Biochemist: The target is the LexA repressor DNA-binding domain-containing protein from Paenibacillaceae.

Target sequence: MNNHNKPLTRRQTEALQFIKSFVSKNGYPPTVREIADHMQYQSASTAFQLLEVLVRKGYIKKGSRPRELQIVGYESMAEKDAEIARLREALVRIAGMNIIGSSAITMKSIANKALELIGGKAQ

Starting minibinder: SDVEFAKFILKILKIYNTPEVNDKAIKSLYKLLMDDDISEEEREEILEIFKEVLEYMIKHSKNFRIEAKDFLEVVEELQ

Predicted starting complex, target first:
């Protein structure tokens, strides 16, 4: 009858789908007010309580700060962008080293080493 | 007691049905229900009162019907 995570009602599904769509489009999660507006709620307080329902059912995790919201099992574009920023920072540091050689081969080797350390390939 | 507080909310809502009271009713009753310290008997009583509050809001509260309908589903799931 009931599964491990209780199924969402239609309205709860609408809220979760909005959160997923918002993150996909913007790279960061919506505020409580933005969720309230989507759900046509008068009160951000009620939207906060709806998010608490989603947390208790295991579909999201939330913190106390604005936009501190995470969909369980979903990797956001913002997390991927943060990883790309860390890669860029590492490449900038390597390029700033006092080394001889500005050839394309040297730069490619430095970039590839940084990518290996992070465990991925640049796309 | 938590049950008496829930009963008080229902009484006030029926006397003084304003947007502020509607908002406070949902917020306060949900927080009370989610308190880990309530007994199973208190929980069942609060759930029935909360359901009564939400049904009243659906029938009599223009501005909070959507919220009340959505939270009636939450209460029914918790029963």
């Amino acid at each position: 009858m009931n599964n491990h995570n209780k199924p969402l009602t239609r309205r709860q599904t609408e809220a979760l789908q909005f959160i997923k769509s918002f993150v996909s489009k913007n790279g960061y999660p919506p505020t409580v007010r933005e969720i309230a507006d989507h759900m046509q709620y008068q009160s951000a307080s009620t939207a906060f309580q709806l998010l608490e329902v989603l947390v208790r059912k295991g579909y999201i995790k939330k913190g106390s700060r604005p936009r501190e919201l995470q969909i369980v099992g979903y990797e956001s574009m913002a997390e991927k962008d943060a990883e790309i920023a860390r890669l860029r920072e590492a490449l900038v540091r390597i390029a700033g080293m006092n080394i001889i050689g500005s050839s394309a081969i040297t730069m490619k080797s430095i970039a590839n080493k940084a990518l290996e350390l992070i465990g991925g390939k640049a796309q | 007691s938590d049950v008496e507080f829930a009963k008080f909310i229902l009484k006030i809502l029926k006397i003084y049905n304003t947007p502020e009271v509607n908002d406070k009713a949902i917020k306060s009753l949900y927080k009370l229900l989610m308190d880990d310290d309530i007994s199973e008997e208190e929980r069942e009583e609060i759930l029935e009162i909360f359901k009564e509050v939400l049904e009243y809001m659906i029938k009599h509260s223009k501005n909070f019907r959507i919220e009340a309908k959505d939270f009636l589903e939450v209460v029914e799931e918790l029963q």

Structural biologist: Every structure and binding outcome here is predicted, not measured.

Biochemist: Binder Glu73, in helix 4, touches and hydrogen-bonds to target Thr9. Would Glu73→Gln make predicted binding worse or better?

Structural biologist: Far worse, with no reliable docked arrangement. Glutamine keeps the size but loses the charge, which may matter near Thr9. The starting design remains our template, the best so far.

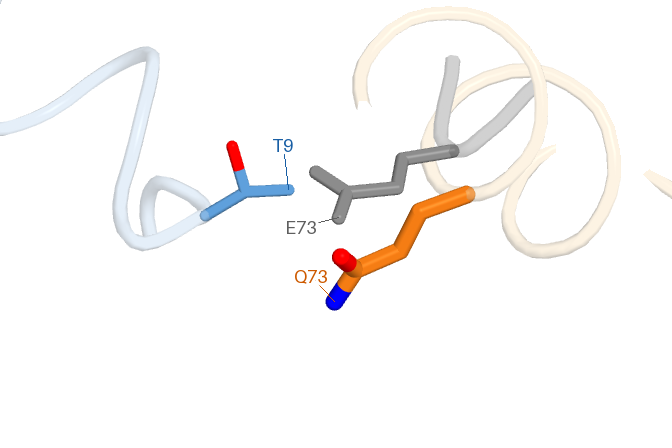
Glu73→Gln overlaid on the earlier pose near Thr9, with the old side chain gray, the new one orange and target residues blue. The close-ups each come from a single predicted structure, whose polar contacts are dashed; the text goes by what most predictions agree on, which may be fewer bonds.

Biochemist: Binder Met34, in helix 2, rests against target Arg56. With Met34→Phe, is the modelled complex more or less stable?

Structural biologist: More stable, so this becomes the template. Phe34 still meets Arg56. Binder Ile26 and Lys27 now reach target Thr46 and Ser45, and binder Asp23's backbone hydrogen-bonds to target Ser43, while Glu73 stops packing against Thr9. The gain may reflect how helix 2 settles rather than the ring itself.

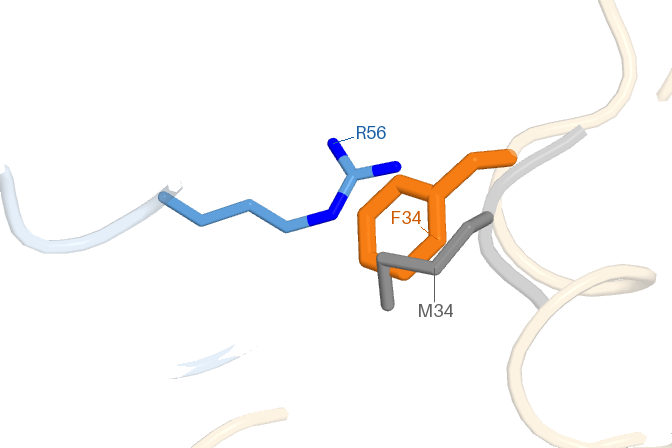
Met34→Phe beside target Arg56.

Biochemist: Binder Lys27, in helix 2, lies against target Ser45 and Phe48. Is Lys27→Thr predicted to benefit engagement?

Structural biologist: Yes, and it is carried forward. Thr27 keeps Ser45, leaves Phe48 and hydrogen-bonds to target Gln49. A short hydroxyl-bearing side chain probably suits this polar patch better than a long, charged one.

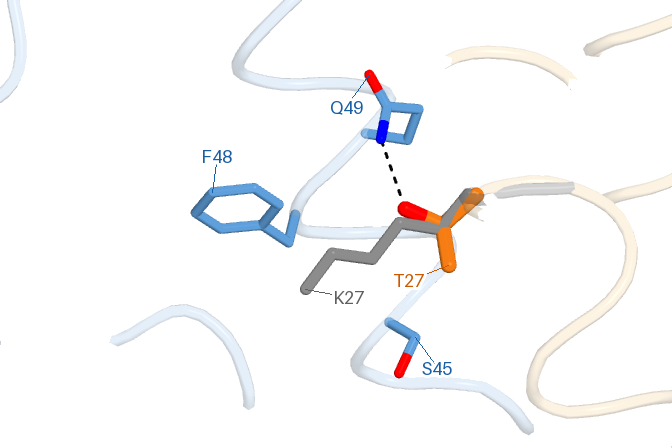
Lys27→Thr with target Ser45, Phe48 and Gln49.

Biochemist: Binder Ile12, in helix 1, has no lasting contact with the target. What is your verdict on Ile12→Lys?

Structural biologist: Favourable; predicted binding goes up, and it joins the template. Lys12 stays off the target too, while Thr27's hydrogen bond moves from Gln49 to the Ser45 backbone. Any effect is presumably indirect, and the contacts don't establish why.

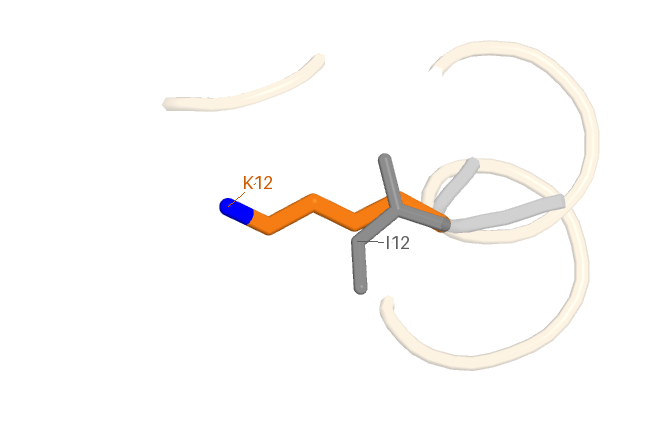
Ile12→Lys, with no target residue near enough to draw.

Biochemist: Binder Lys31, in helix 2, only grazes target Gln49. Does computed binding rise after Lys31→Glu?

Structural biologist: No, it stays flat, so Lys31 is kept. Glutamate also just brushes Gln49, suggesting that charge matters little at this edge.

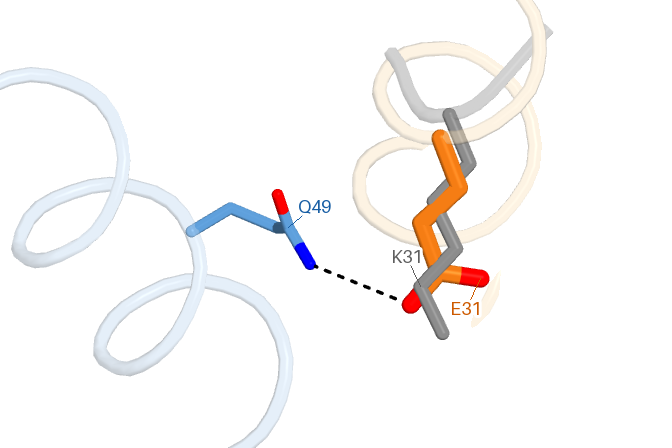
Lys31→Glu beside target Gln49.

Biochemist: Binder Phe71, in helix 4, covers target Thr46, Gln49, Leu50 and Val53. I need predicted binding at least as good as the template's. Does Phe71→Leu clear that bar?

Structural biologist: Yes, it roughly matches it, though Phe71 stays. Leucine reaches only Thr46 and Gln49. Helix 2 trades contacts: Asp23's backbone bond, Thr27's bond and Ile26's contact with Thr46 go, but Ile26 meets target Ser45 and Gln49, and binder Tyr30 meets target Phe48. That may offset the smaller side chain.

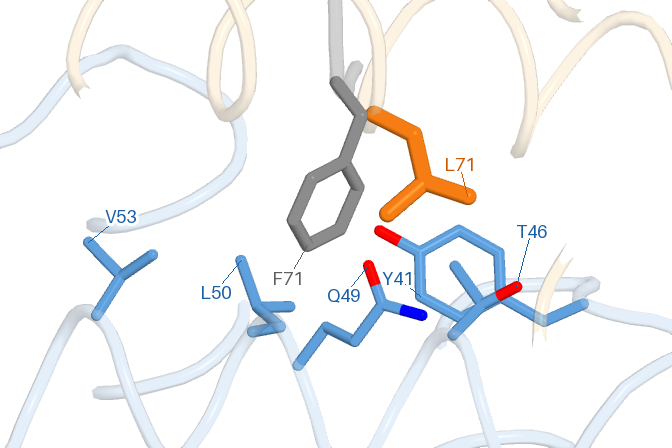
Phe71→Leu with target Tyr41, Thr46, Gln49, Leu50 and Val53.

Biochemist: Binder Glu67, in helix 4, contacts target Tyr41 and Thr46 and hydrogen-bonds to the backbone of Gln42 and Ser43. Would Glu67→Ile worsen or improve modelled binding?

Structural biologist: It worsens it greatly, leaving no trustworthy placement. Isoleucine's side chain cannot accept hydrogen bonds, so an anchor to that target loop is probably lost.

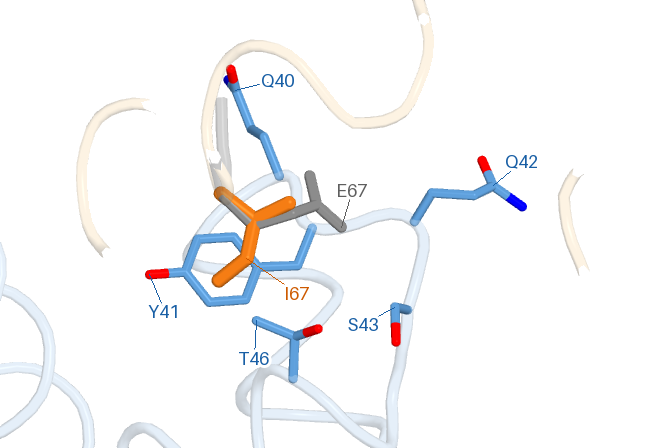
Glu67→Ile overlaid on the earlier pose, with target Tyr41, Gln42, Ser43 and Thr46.

Biochemist: Binder Phe34 sits against target Arg56. Would Phe34→Pro make the predicted complex more or less stable?

Structural biologist: About equally stable, so the template stands. Proline still touches Arg56. Thr27 gains a hydrogen bond to Ser45, and binder Val74 loses target Val53. The aromatic ring appears dispensable.

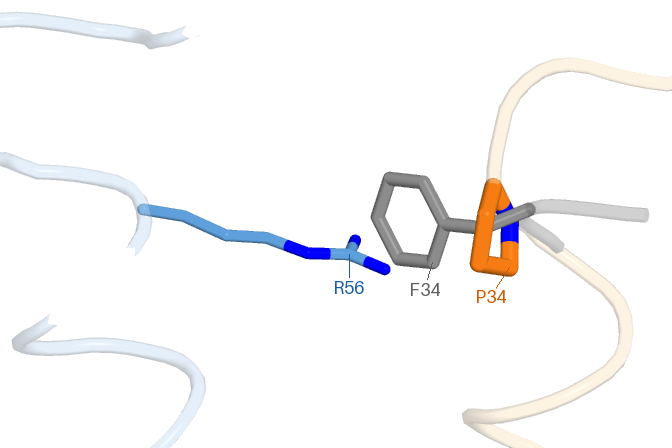
Phe34→Pro beside target Arg56.

Biochemist: Binder Phe64, in the loop before helix 4, lies on target Gln42 and Ser43. Can Phe64→Glu be expected to help?

Structural biologist: No, it is severely detrimental in the prediction, with no convincing binding mode. The ring probably provides a broad surface against the target loop that a flexible, charged side chain cannot replace.

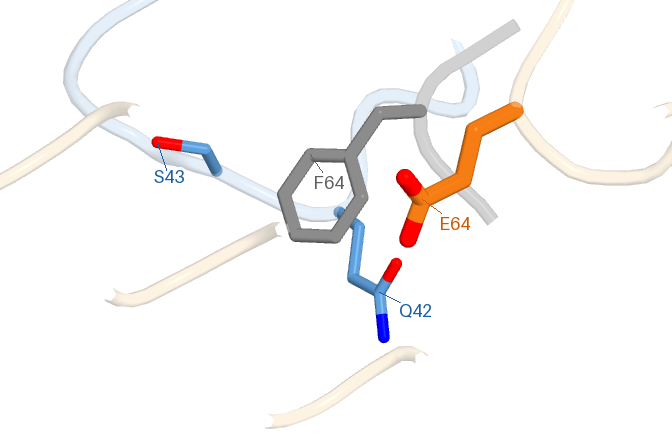
Phe64→Glu with target Gln42 and Ser43.

Biochemist: Binder Asn63, in the same loop, skims target Gln42. How do you judge Asn63→Phe?

Structural biologist: Unfavourable; predicted binding goes down. The ring hardly meets Gln42. Thr27 now packs against Ser45 but loses its bond to that residue's backbone, and the Asp23 and Glu67 bonds to Ser43 that involve backbone atoms disappear. Bulk here may disturb the neighbouring polar fit.

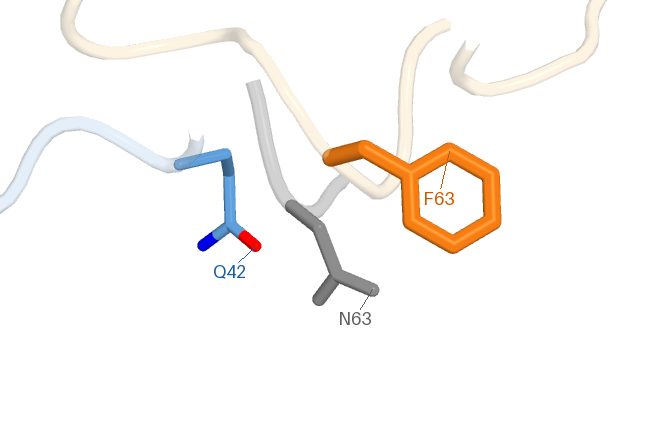
Asn63→Phe beside target Gln42.

Biochemist: Binder Ile66, in helix 4, leans on target Tyr41. Does modelled binding rise with Ile66→Lys?

Structural biologist: No, it falls sharply, and the variant has no dependable pose. Lysine likely spoils a hydrophobic contact with the tyrosine ring, and its charge may be unwelcome near target Arg11.

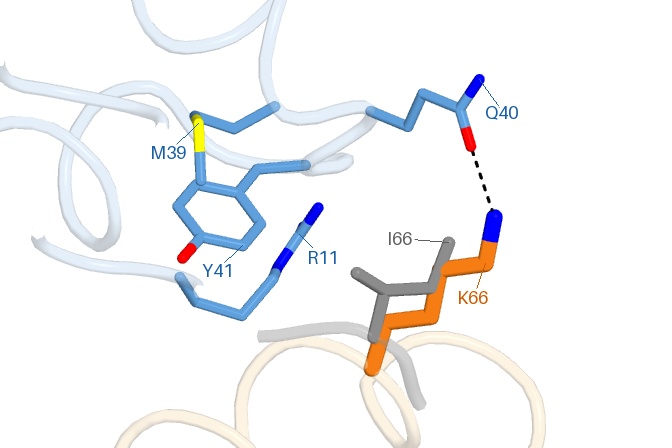
Ile66→Lys with target Arg11, Met39, Gln40 and Tyr41.

Biochemist: Back to binder Phe34, against target Arg56. Is Phe34→Gly predicted to be at least as good as the template?

Structural biologist: Yes, it is about level, and isn't adopted. Glycine has no persistent target contact, while Thr27 gains a hydrogen bond to Ser45. Even removing this side chain seems tolerable.

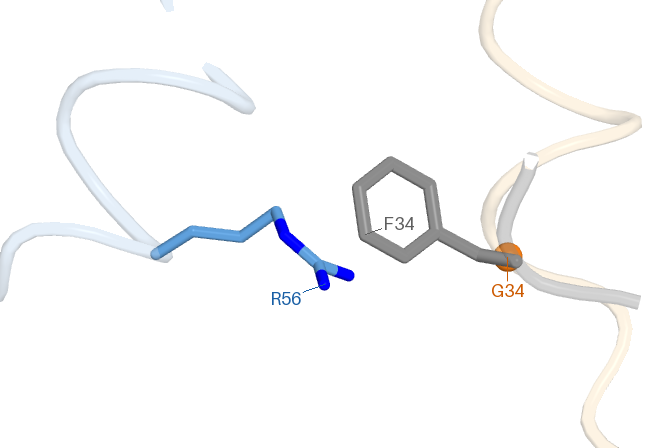
Phe34→Gly beside target Arg56.

Biochemist: Would Lys31→Tyr, where the binder's lysine brushes target Gln49, make computed binding worse or better?

Structural biologist: Neither, so lysine stays. Tyrosine only skims target Phe48 and Gln49, probably too lightly for its ring to contribute.

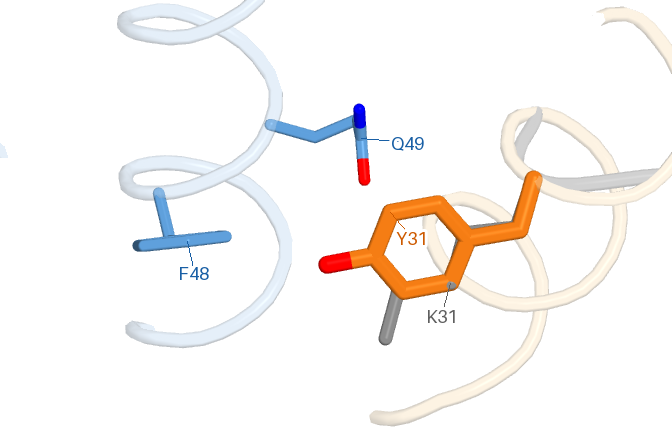
Lys31→Tyr with target Phe48 and Gln49.

Biochemist: Binder Lys24, in helix 2, makes glancing contact with target Ser45. Is the modelled complex more or less stable with Lys24→Gln?

Structural biologist: About equally stable, and the template is unchanged. Glutamine's contact is just as marginal, so the charge seems unimportant here.

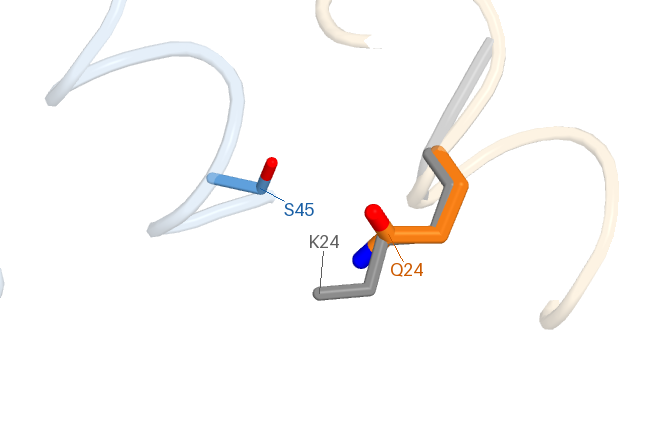
Lys24→Gln beside target Ser45.

Biochemist: Is Phe34→Ser, replacing the binder's ring against target Arg56, predicted to be beneficial?

Structural biologist: No, it is inconsequential. Serine makes no sustained target contact. As with proline, Thr27 gains a bond to Ser45 and Val74 leaves Val53, perhaps an even trade.

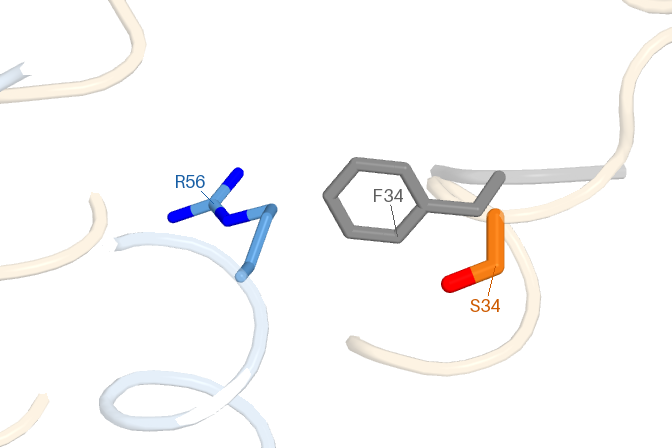
Phe34→Ser beside target Arg56.

Biochemist: And your verdict on Phe34→Gln, at that same contact with target Arg56?

Structural biologist: Neutral; predicted binding is flat, and Phe34 remains. Glutamine only grazes target Gln49 and Arg56. With such different residues tolerated, packing on Arg56 hardly explains phenylalanine's earlier advantage over methionine.

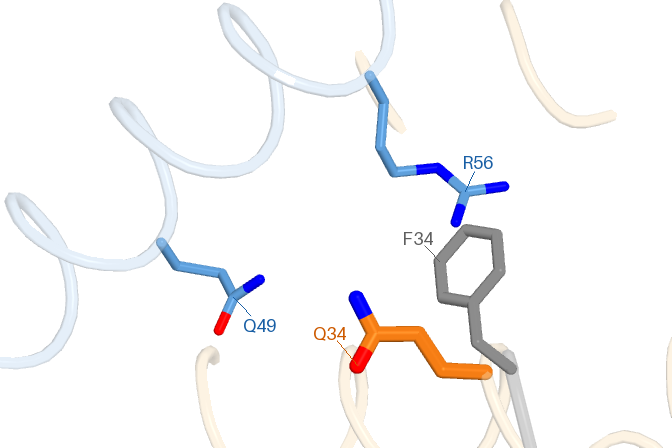
Phe34→Gln with target Gln49 and Arg56.

Biochemist: Binder Asn63 lightly touches target Gln42. Does predicted binding rise after Asn63→Tyr?

Structural biologist: No, it falls. Tyrosine does pack against Gln42, and Thr27 against Ser45, but the same hydrogen bonds vanish as with phenylalanine. Both rings seem to cost more in polar fit than they add in surface.

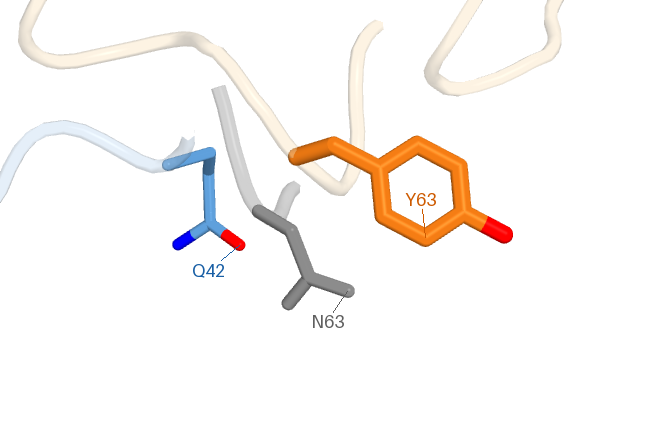
Asn63→Tyr beside target Gln42.

Biochemist: Which design comes out best overall?

Structural biologist: The template carrying Met34→Phe, Lys27→Thr and Ile12→Lys. It is predicted to bind far better than the start, with a confidently modelled interface.

Final sequence: SDVEFAKFILKKLKIYNTPEVNDKAITSLYKLLFDDDISEEEREEILEIFKEVLEYMIKHSKNFRIEAKDFLEVVEELQ

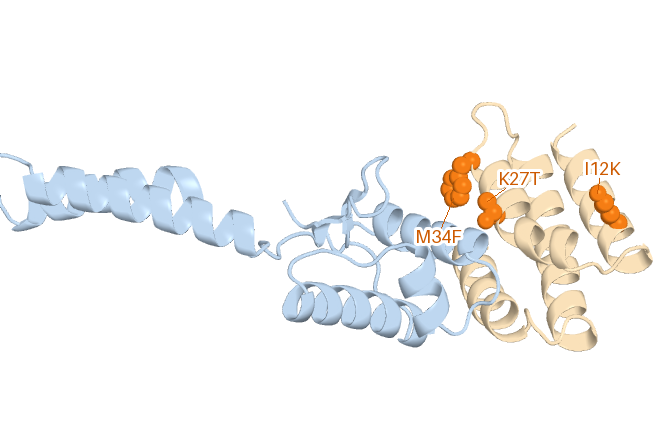
The final complex, with the target pale blue, the binder pale orange and side chains differing from the start as orange spheres.

Biochemist: What does this target want from a binder?

Structural biologist: The predictions favor a close fit around the target's Tyr41–Ser43 loop: an aromatic ring at binder position 64, a hydrophobic side chain at 66 and a hydrogen-bonding glutamate at 67. They also favor keeping Glu73, although it makes no steady contact in the final model. Binder Asp70 and Glu77 form salt bridges with target Arg11 and Lys57, but neither was varied.

Against the target helix running from Ser45 to Lys57, phenylalanine or leucine serves at binder position 71, alongside the untested Ile26, Tyr30 and Val74. Small, polar threonine is preferred to lysine at 27, and lysine to isoleucine at 12, away from the interface. Positions 24, 31 and 34 look permissive, though methionine at 34 trails phenylalanine. The predictions argue against aromatic bulk at 63, glutamate at 64, lysine at 66, isoleucine at 67 and glutamine at 73.